# Side-chain changes in a minibinder against a bacterial DUF1795 protein

The binder covered a stretch of β-sheet on its target, a bacterial DUF1795 domain-containing protein, along with a neighbouring helix and several loops. This surface mixed aromatic and aliphatic side chains with polar and charged ones. The binder had 63 residues, and its two helices both contacted the target.

Target sequence: MQRKKMFTKNKNKKAPLPGGTILLNKLFEMKLPPDWTDQSIYRFEGPEEDGIRHNIYLNIEHNVESGDIIEYAQKNMNAVAQELQGYEELKQGQVTLTNGIPAFEVVYKWCPVEDREVYQRVVYVLIRHTGYILTATFSKKSWKTYGPVVNKILMSFSVPRFGER

Starting binder: MSREEFLEKLAEALIPQIKKFLKRIEDVLNSGDGGDKKKKIKKILKTAKNVIIIFLQIFHKYL

In silico complex, binder last:
Amino acid sequence: MQRKKMFTKNKNKKAPLPGGTILLNKLFEMKLPPDWTDQSIYRFEGPEEDGIRHNIYLNIEHNVESGDIIEYAQKNMNAVAQELQGYEELKQGQVTLTNGIPAFEVVYKWCPVEDREVYQRVVYVLIRHTGYILTATFSKKSWKTYGPVVNKILMSFSVPRFGER
Amino acid sequence: MSREEFLEKLAEALIPQIKKFLKRIEDVLNSGDGGDKKKKIKKILKTAKNVIIIFLQIFHKYL
Repeated sequence: MQRKKMFTKNKNKKAPLPGGTILLNKLFEMKLPPDWTDQSIYRFEGPEEDGIRHNIYLNIEHNVESGDIIEYAQKNMNAVAQELQGYEELKQGQVTLTNGIPAFEVVYKWCPVEDREVYQRVVYVLIRHTGYILTATFSKKSWKTYGPVVNKILMSFSVPRFGER
Repeated sequence: MSREEFLEKLAEALIPQIKKFLKRIEDVLNSGDGGDKKKKIKKILKTAKNVIIIFLQIFHKYL
């Protein structure tokens, strides 16, 4: 099944596929039946500096029941926070991404190991019934040095065709 | 604390986290509460996934 040509028997040959075919990152493509959903989790890494490497996870949730980004984000974060030793929320609130997409941010720290804090910044985006959860992790030291750079990356997140309409 | 020592302790901390989620699933399965076990288990697994991803992020930062 070709992504754009499965049902194109017309002169244009560019007509969208009915029912949709779920694709694909920059490195590969794969044909999925219309009733399959992409449940991928993405991890992005920065360059190594001083023996550490910053990364960002993107988790995508489908069929989110909430229509309210604040409710969605807080329900998700509250469930996770109960599991994190030494959890301390540092801030939360609504933010607007660089391209105008509304988002909700939570910044917290916790102690995965005794006497060692990690800092995490989470950005939630809810568009229709699809939730996007971006998470970045920092040490106490790297929070100050790399936090702004990584935050800029998080704020650049976009969904194709957002605002179309 | 050295990087290797931190990673080792982080791996050790993951064990009780996994055991907590397994215990919660067991409790749901053994409860007399009838009609919503699937929904409760799905919620536990979603939280477990999110916590495991957090641990992986920390591992990947230092590996």

All structures and binding changes described here came from a computer model, and none was measured. Each variant was built from the best design so far, called the parent, and compared with it. Changed residues always belong to the binder.

## Along the second helix

The first variant had tyrosine in place of Lys46, which formed a salt bridge with target Glu61, and phenylalanine in place of Ile54, which lay against target Leu84 and Trp110. It ranked worse, and the model could not place it reliably. Crowding by either ring was possible, but the two effects could not be separated.

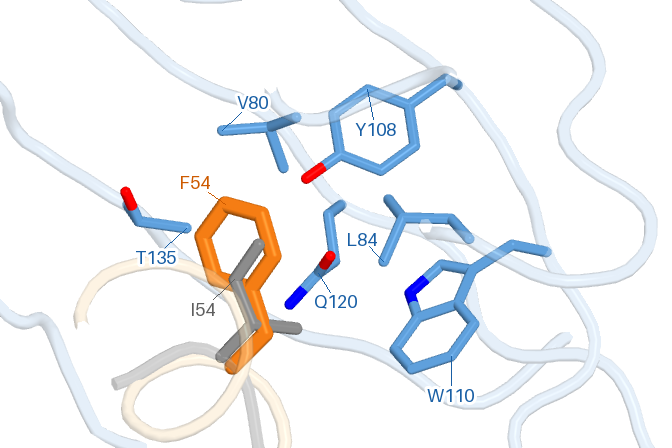
Phenylalanine in place of Ile54 near target Leu84 and Trp110, with the old side chain gray, the new one orange and target residues blue. The close-ups each come from a single predicted structure, whose polar contacts are dashed; a bond that most other predictions lack is treated as absent in the text.

Tryptophan was then put in place of Tyr62, which rested on target Ile52. Predicted binding was reduced. The position of the bound variant was uncertain, so a poor fit of the larger ring was only a conjecture.

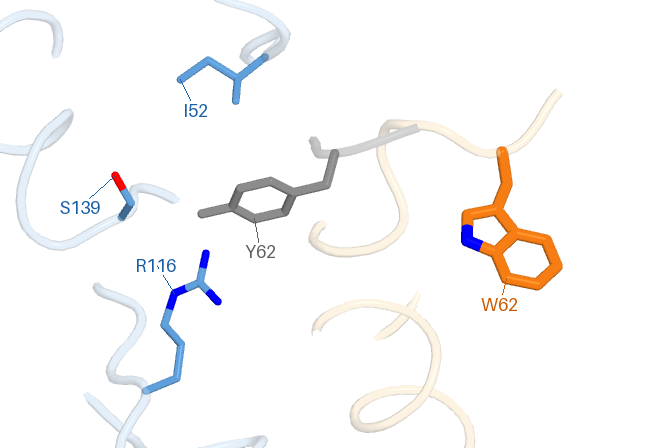
Tryptophan in place of Tyr62, overlaid on the parent's pose, near target Ile52, Arg116 and Ser139.

## Lysines across the interface

Glutamate in place of Lys9, which touched target Val113, was combined with asparagine in place of Lys49, which grazed target Ile41 and Asn59. The pair came out behind in the prediction. No dependable arrangement of the complex emerged to show which change mattered.

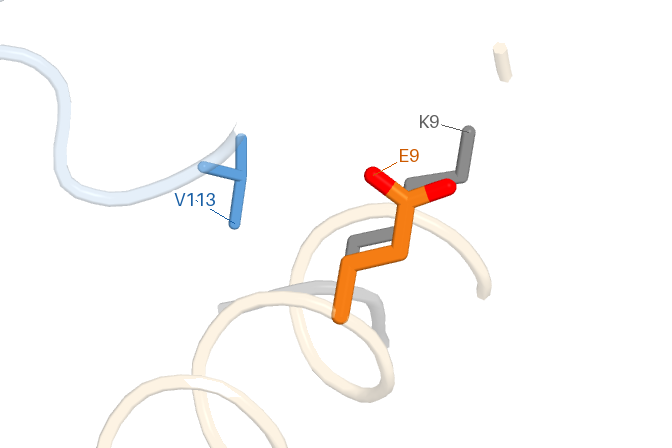
Glutamate in place of Lys9, beside target Val113.

Arginine in place of Lys46, the partner of target Glu61, left predicted binding about the same. The salt bridge survived, suggesting that either positive side chain could serve, and the parent was kept.

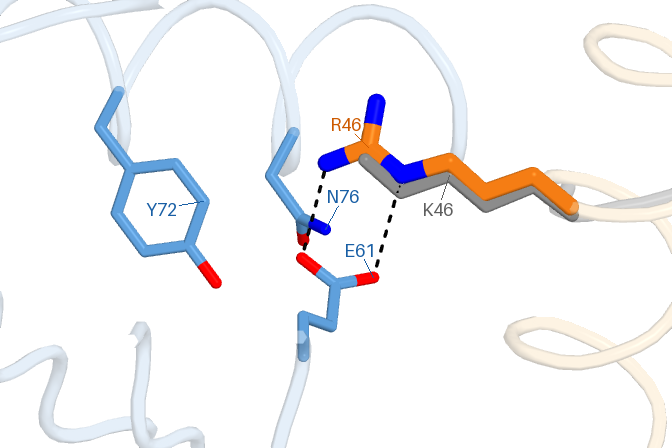
Arginine in place of Lys46, with target Glu61, Tyr72 and Asn76.

With alanine in place of Lys9, next to target Val113, the ranking hardly moved, and the change was not adopted. Alanine still reached the valine, so lysine's length and charge seemed dispensable.

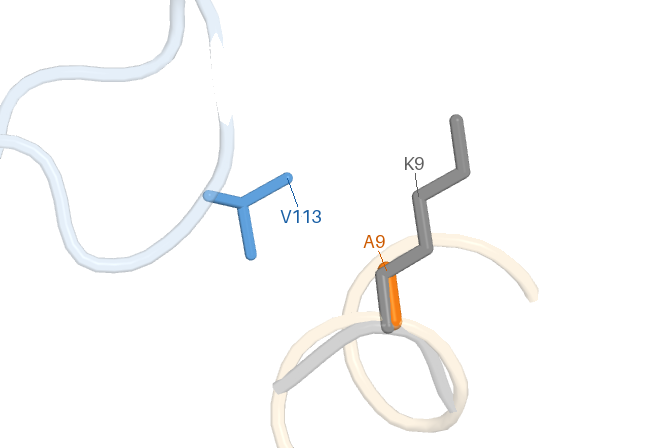
Alanine in place of Lys9, beside target Val113.

The next variant carried phenylalanine in place of Lys61. The lysine lay against target Ile52, Thr137 and Phe138, hydrogen-bonded to target His54 and made a backbone hydrogen bond with target Arg53. This variant was predicted to bind far better and became the parent. The ring kept the packing and the backbone bond, and also packed against target His54 and Ser139. It probably filled this partly hydrophobic site more fully, without the cost of burying a charge.

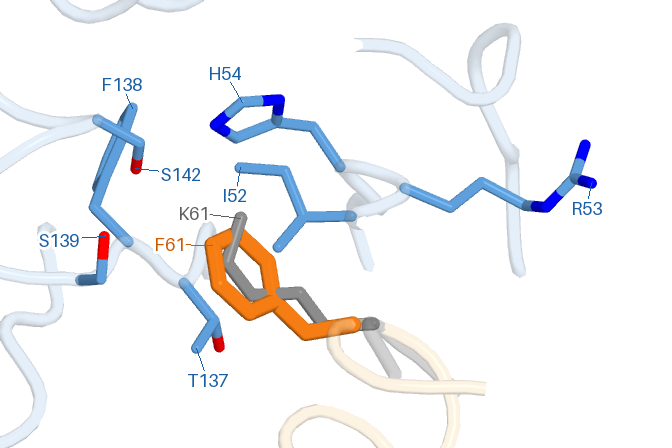
Phenylalanine in place of Lys61, among target Ile52, Arg53, His54, Thr137, Phe138 and Ser139.

## Around the target's Trp110 and adjoining loop

Tryptophan was tried in place of Ile58, which sat against target Trp110, Pro112 and Val118. It ranked worse. The new ring lost Pro112 but reached target Tyr119, Gln120, Thr137 and Phe138, hydrogen-bonding to Gln120. Binder Leu10 also lost Pro112, suggesting that the extra bulk disturbed a close fit.

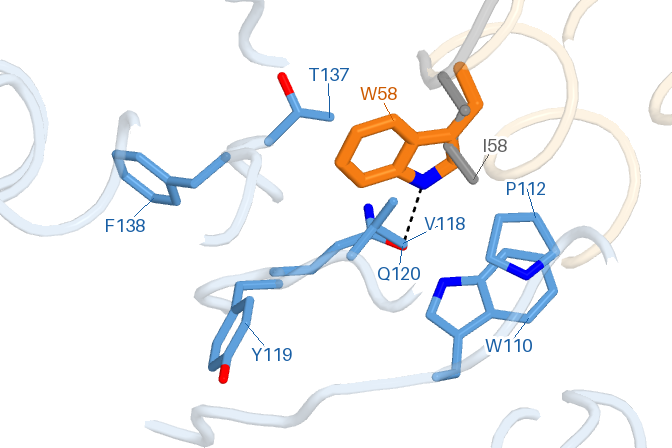
Tryptophan in place of Ile58, with target Trp110, Pro112, Val118 and Gln120.

Histidine in place of Phe6, which packed against target Val113 and Arg116, came out behind in the prediction. A hydrogen bond to Arg116 replaced both contacts and apparently did not make up for the nonpolar packing.

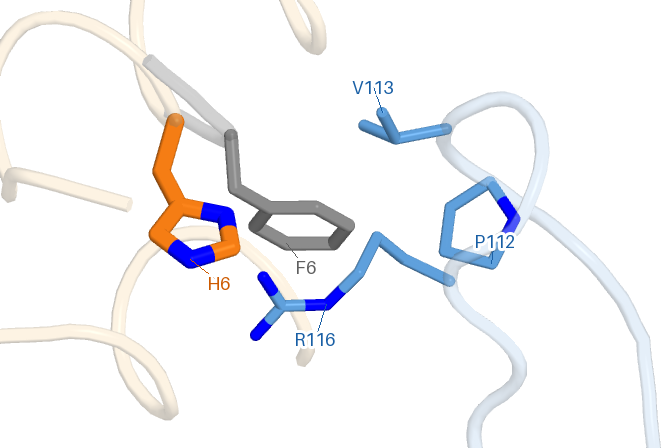
Histidine in place of Phe6, near target Pro112, Val113 and Arg116.

## The target's helix and flanking loops

Aspartate was introduced in place of Val51, which lay against target Glu83. The variant was predicted to bind far worse. Its placement on the target was unresolved, though repulsion between the two carboxylates was a plausible cause.

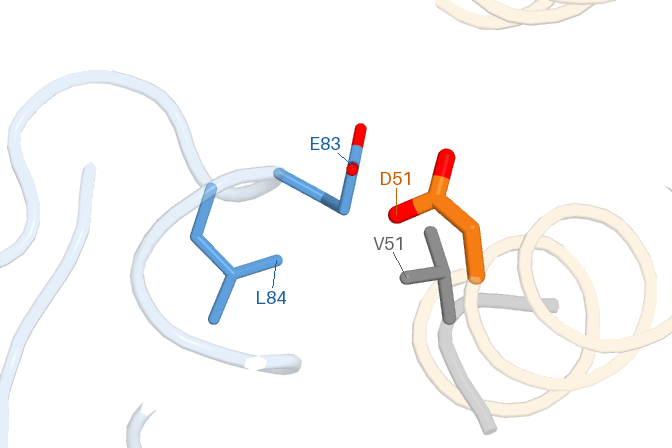
Aspartate in place of Val51, near target Glu83 and Leu84.

Arginine in place of Lys9, on target Val113, made no appreciable difference to the prediction and was not retained. It kept the same contact, as alanine had, which again pointed to a tolerant position.

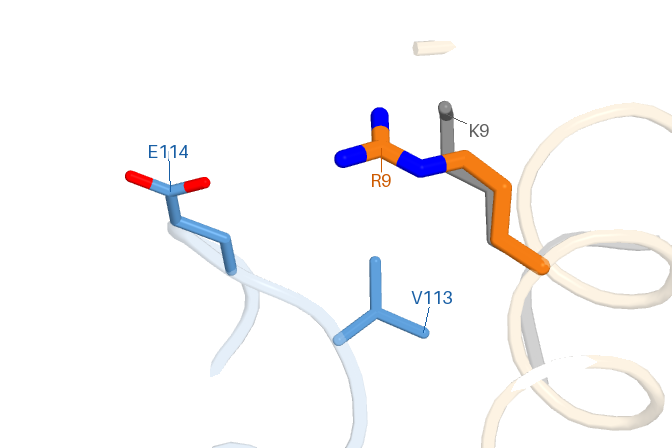
Arginine in place of Lys9, with target Val113 and Glu114.

Another variant had arginine in place of Phe21, whose ring rested on target Glu83. Predicted binding was reduced. Arginine added a salt bridge to Glu83, but binder Gln17 lost its hydrogen bond to that residue's backbone, and binder Gln57 lost bonds to target Asn55 and Thr135. The new charge pair may have come at the cost of shifting the binder.

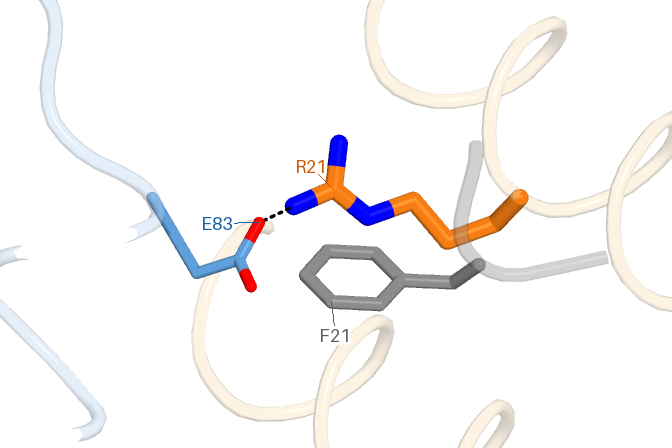
Arginine in place of Phe21, beside target Glu83.

Arginine in place of Tyr62, which covered target Ile52, ranked far worse. It left Ile52 to pair with target Glu48 and came close to the positive charge of target Arg53. Lost packing and repulsion probably outweighed the salt bridge.

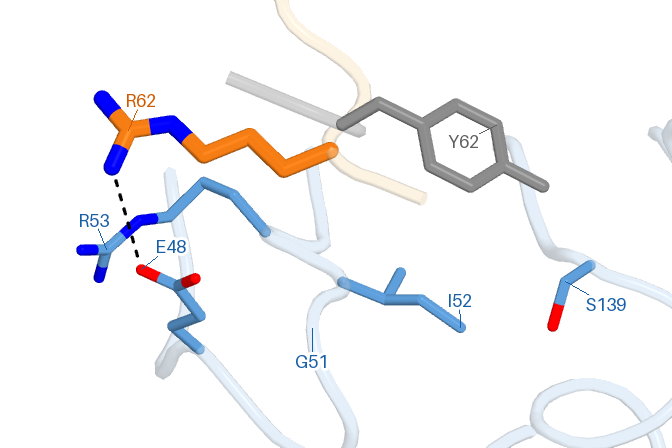
Arginine in place of Tyr62, with target Glu48, Ile52 and Arg53.

Glutamine was next put in place of both Arg24 and Asn50. The arginine formed a salt bridge with target Glu83, while the asparagine hydrogen-bonded to target Asn59 and touched target Val80. Predicted binding was improved, and both changes were carried forward. Gln24 hydrogen-bonded to Glu83, and Gln50 kept Val80 while bonding to target Asn76. This variant alone could not assign the gain to either.

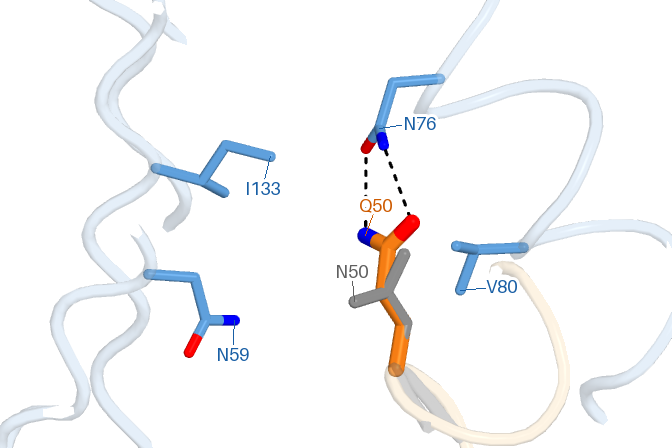
Glutamine in place of Asn50, with target Asn59, Asn76 and Val80.

Asparagine was then restored in place of Gln50, the partner of target Asn76 and Val80, with Gln24 left as it was. This variant came out behind in the prediction. Asparagine touched Val80 but missed Asn76, and binder Lys49 lost contact with target Ile41. Glutamine's extra reach therefore seemed useful, while the contribution of Gln24 remained unknown.

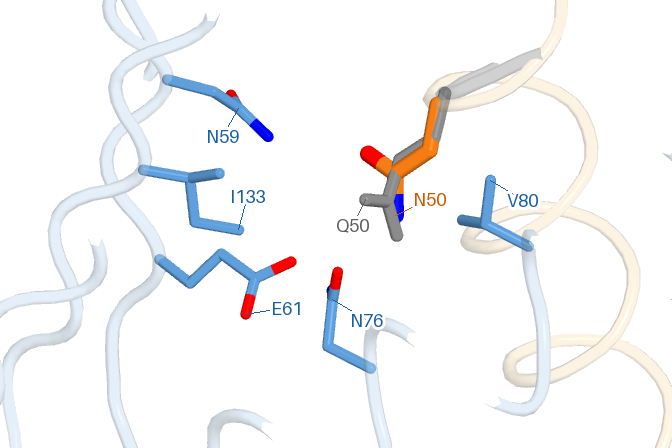
Asparagine in place of Gln50, with target Asn59, Asn76 and Val80.

## The target's sheet and the binder's first helix

Threonine in place of Arg3, which hydrogen-bonded to the backbone of target Gly51, was paired with aspartate in place of Ile58, the neighbour of target Trp110, Pro112 and Val118. Predicted binding fell sharply. Threonine made no lasting contact, and aspartate kept only Val118. A charge in this hydrophobic patch was the likelier cause, although it was not tested alone.

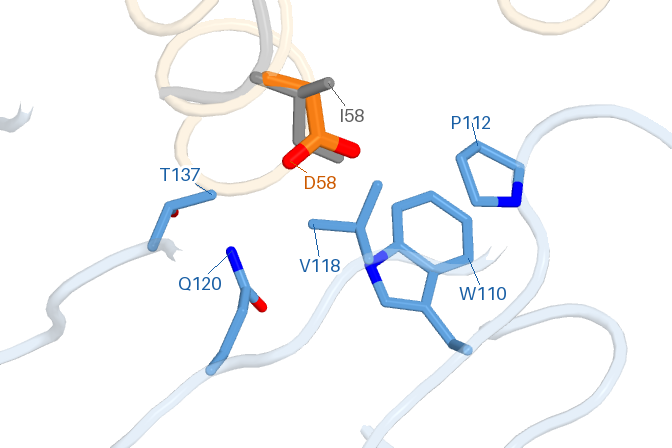
Aspartate in place of Ile58, with target Trp110, Pro112 and Val118.

Glutamine in place of Lys23, which had no persistent contact with the target, left predicted binding essentially unchanged. Glutamine also stayed clear of the target, and the parent stood.

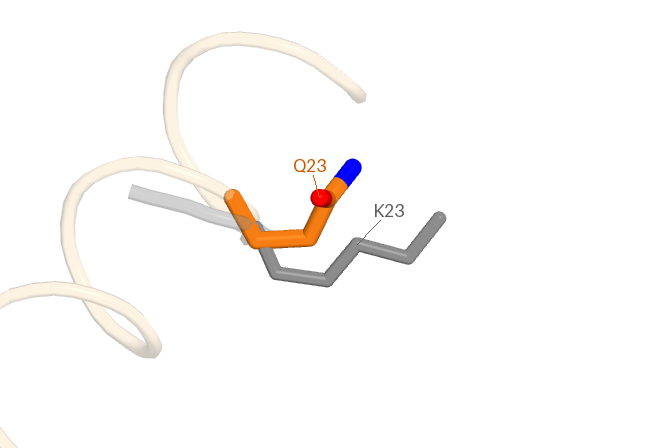
Glutamine in place of Lys23, with no target residue near enough to draw.

Serine was tested in place of Phe61, which packed against target Ile52, His54, Thr137, Phe138 and Ser139. It ranked worse. Serine kept the backbone bond to target Arg53 and gained a hydrogen bond to target Asn55, but packed only against Ile52. This supported the idea that the site favored a large nonpolar group.

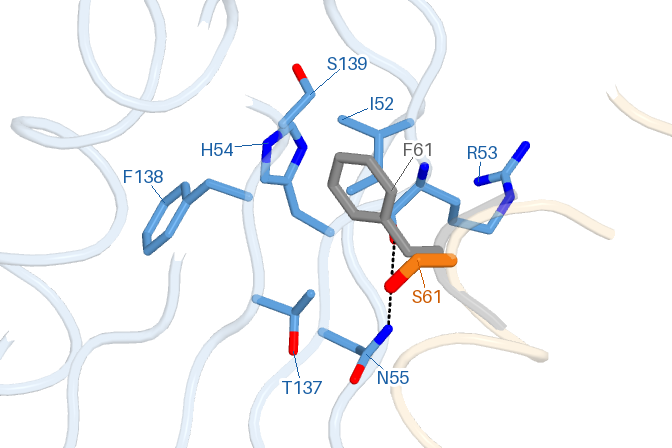
Serine in place of Phe61, among target Ile52, His54, Asn55, Thr137 and Phe138.

One variant combined valine in place of Arg3, bonded to the backbone of target Gly51, with asparagine in place of Phe55, which lay on target Trp110. It came out roughly level in the prediction and was set aside. Valine made no stable contact and asparagine only brushed Trp110, so neither original contact appeared essential.

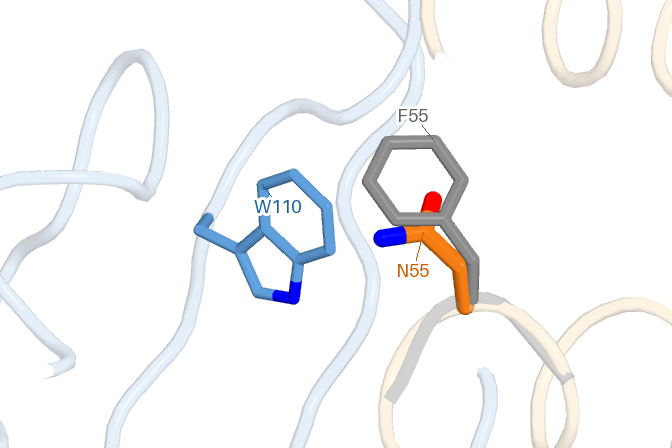
Asparagine in place of Phe55, beside target Trp110.

Serine was also put in place of Gln57, which hydrogen-bonded to target Asn55 and the backbone of target Thr135 and packed against Thr135 and target Tyr57. The variant was predicted to bind better and became the parent. Serine kept Asn55 and Tyr57 and gained a hydrogen bond to target Thr137. Binder Gln50 switched from target Asn76 to Thr135, binder Thr47 and Lys49 gained packing, and binder Lys46 lost its salt bridge. The smaller side chain may have let the helix settle closer to the sheet.

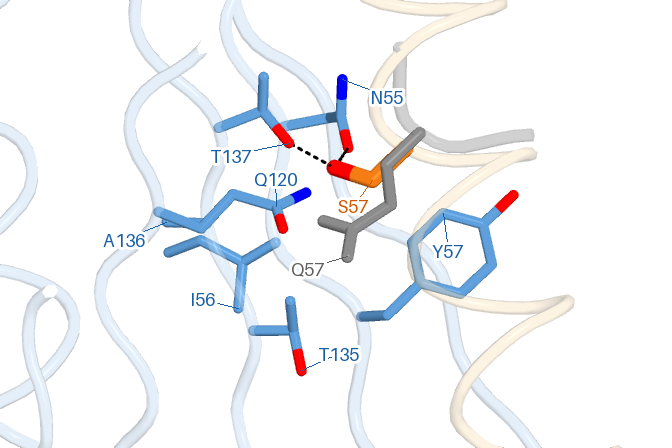
Serine in place of Gln57, with target Asn55, Tyr57, Thr135 and Thr137.

## The complex as a whole

The best design carried glutamine in place of Arg24 and Asn50, serine in place of Gln57 and phenylalanine in place of Lys61. It ranked far better than the starting binder, and its interface was predicted with confidence.

Final binder: MSREEFLEKLAEALIPQIKKFLKQIEDVLNSGDGGDKKKKIKKILKTAKQVIIIFLSIFHFYL

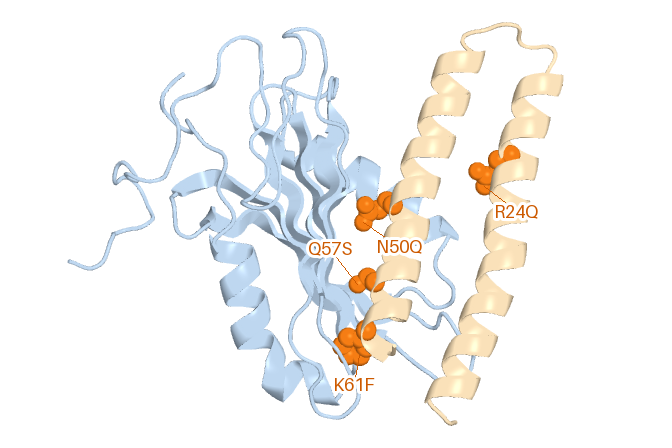
The final complex, with the target pale blue, the binder pale orange and the changed side chains as orange spheres.

## What the target favored

The predictions placed the heart of the interface on the binder's second helix. They favored phenylalanine at position 61, between target Ile52 and Phe138, with tyrosine at 62 also covering Ile52. Isoleucine suited position 58, against target Trp110, Pro112 and Val118, and valine suited 51. Among polar groups, a small hydroxyl was preferred at 57, near target Asn55 and Thr137, and the longer amide of glutamine at 50. On the first helix, phenylalanine was favored at 6 and 21, while positions 9 and 23 tolerated the single changes tried.

The predictions argued against tryptophan at 58 or 62, aspartate at 51 and probably 58, and arginine at 21 or 62. At those last two positions, a new salt bridge was a poor exchange for an aromatic ring already packed against the target.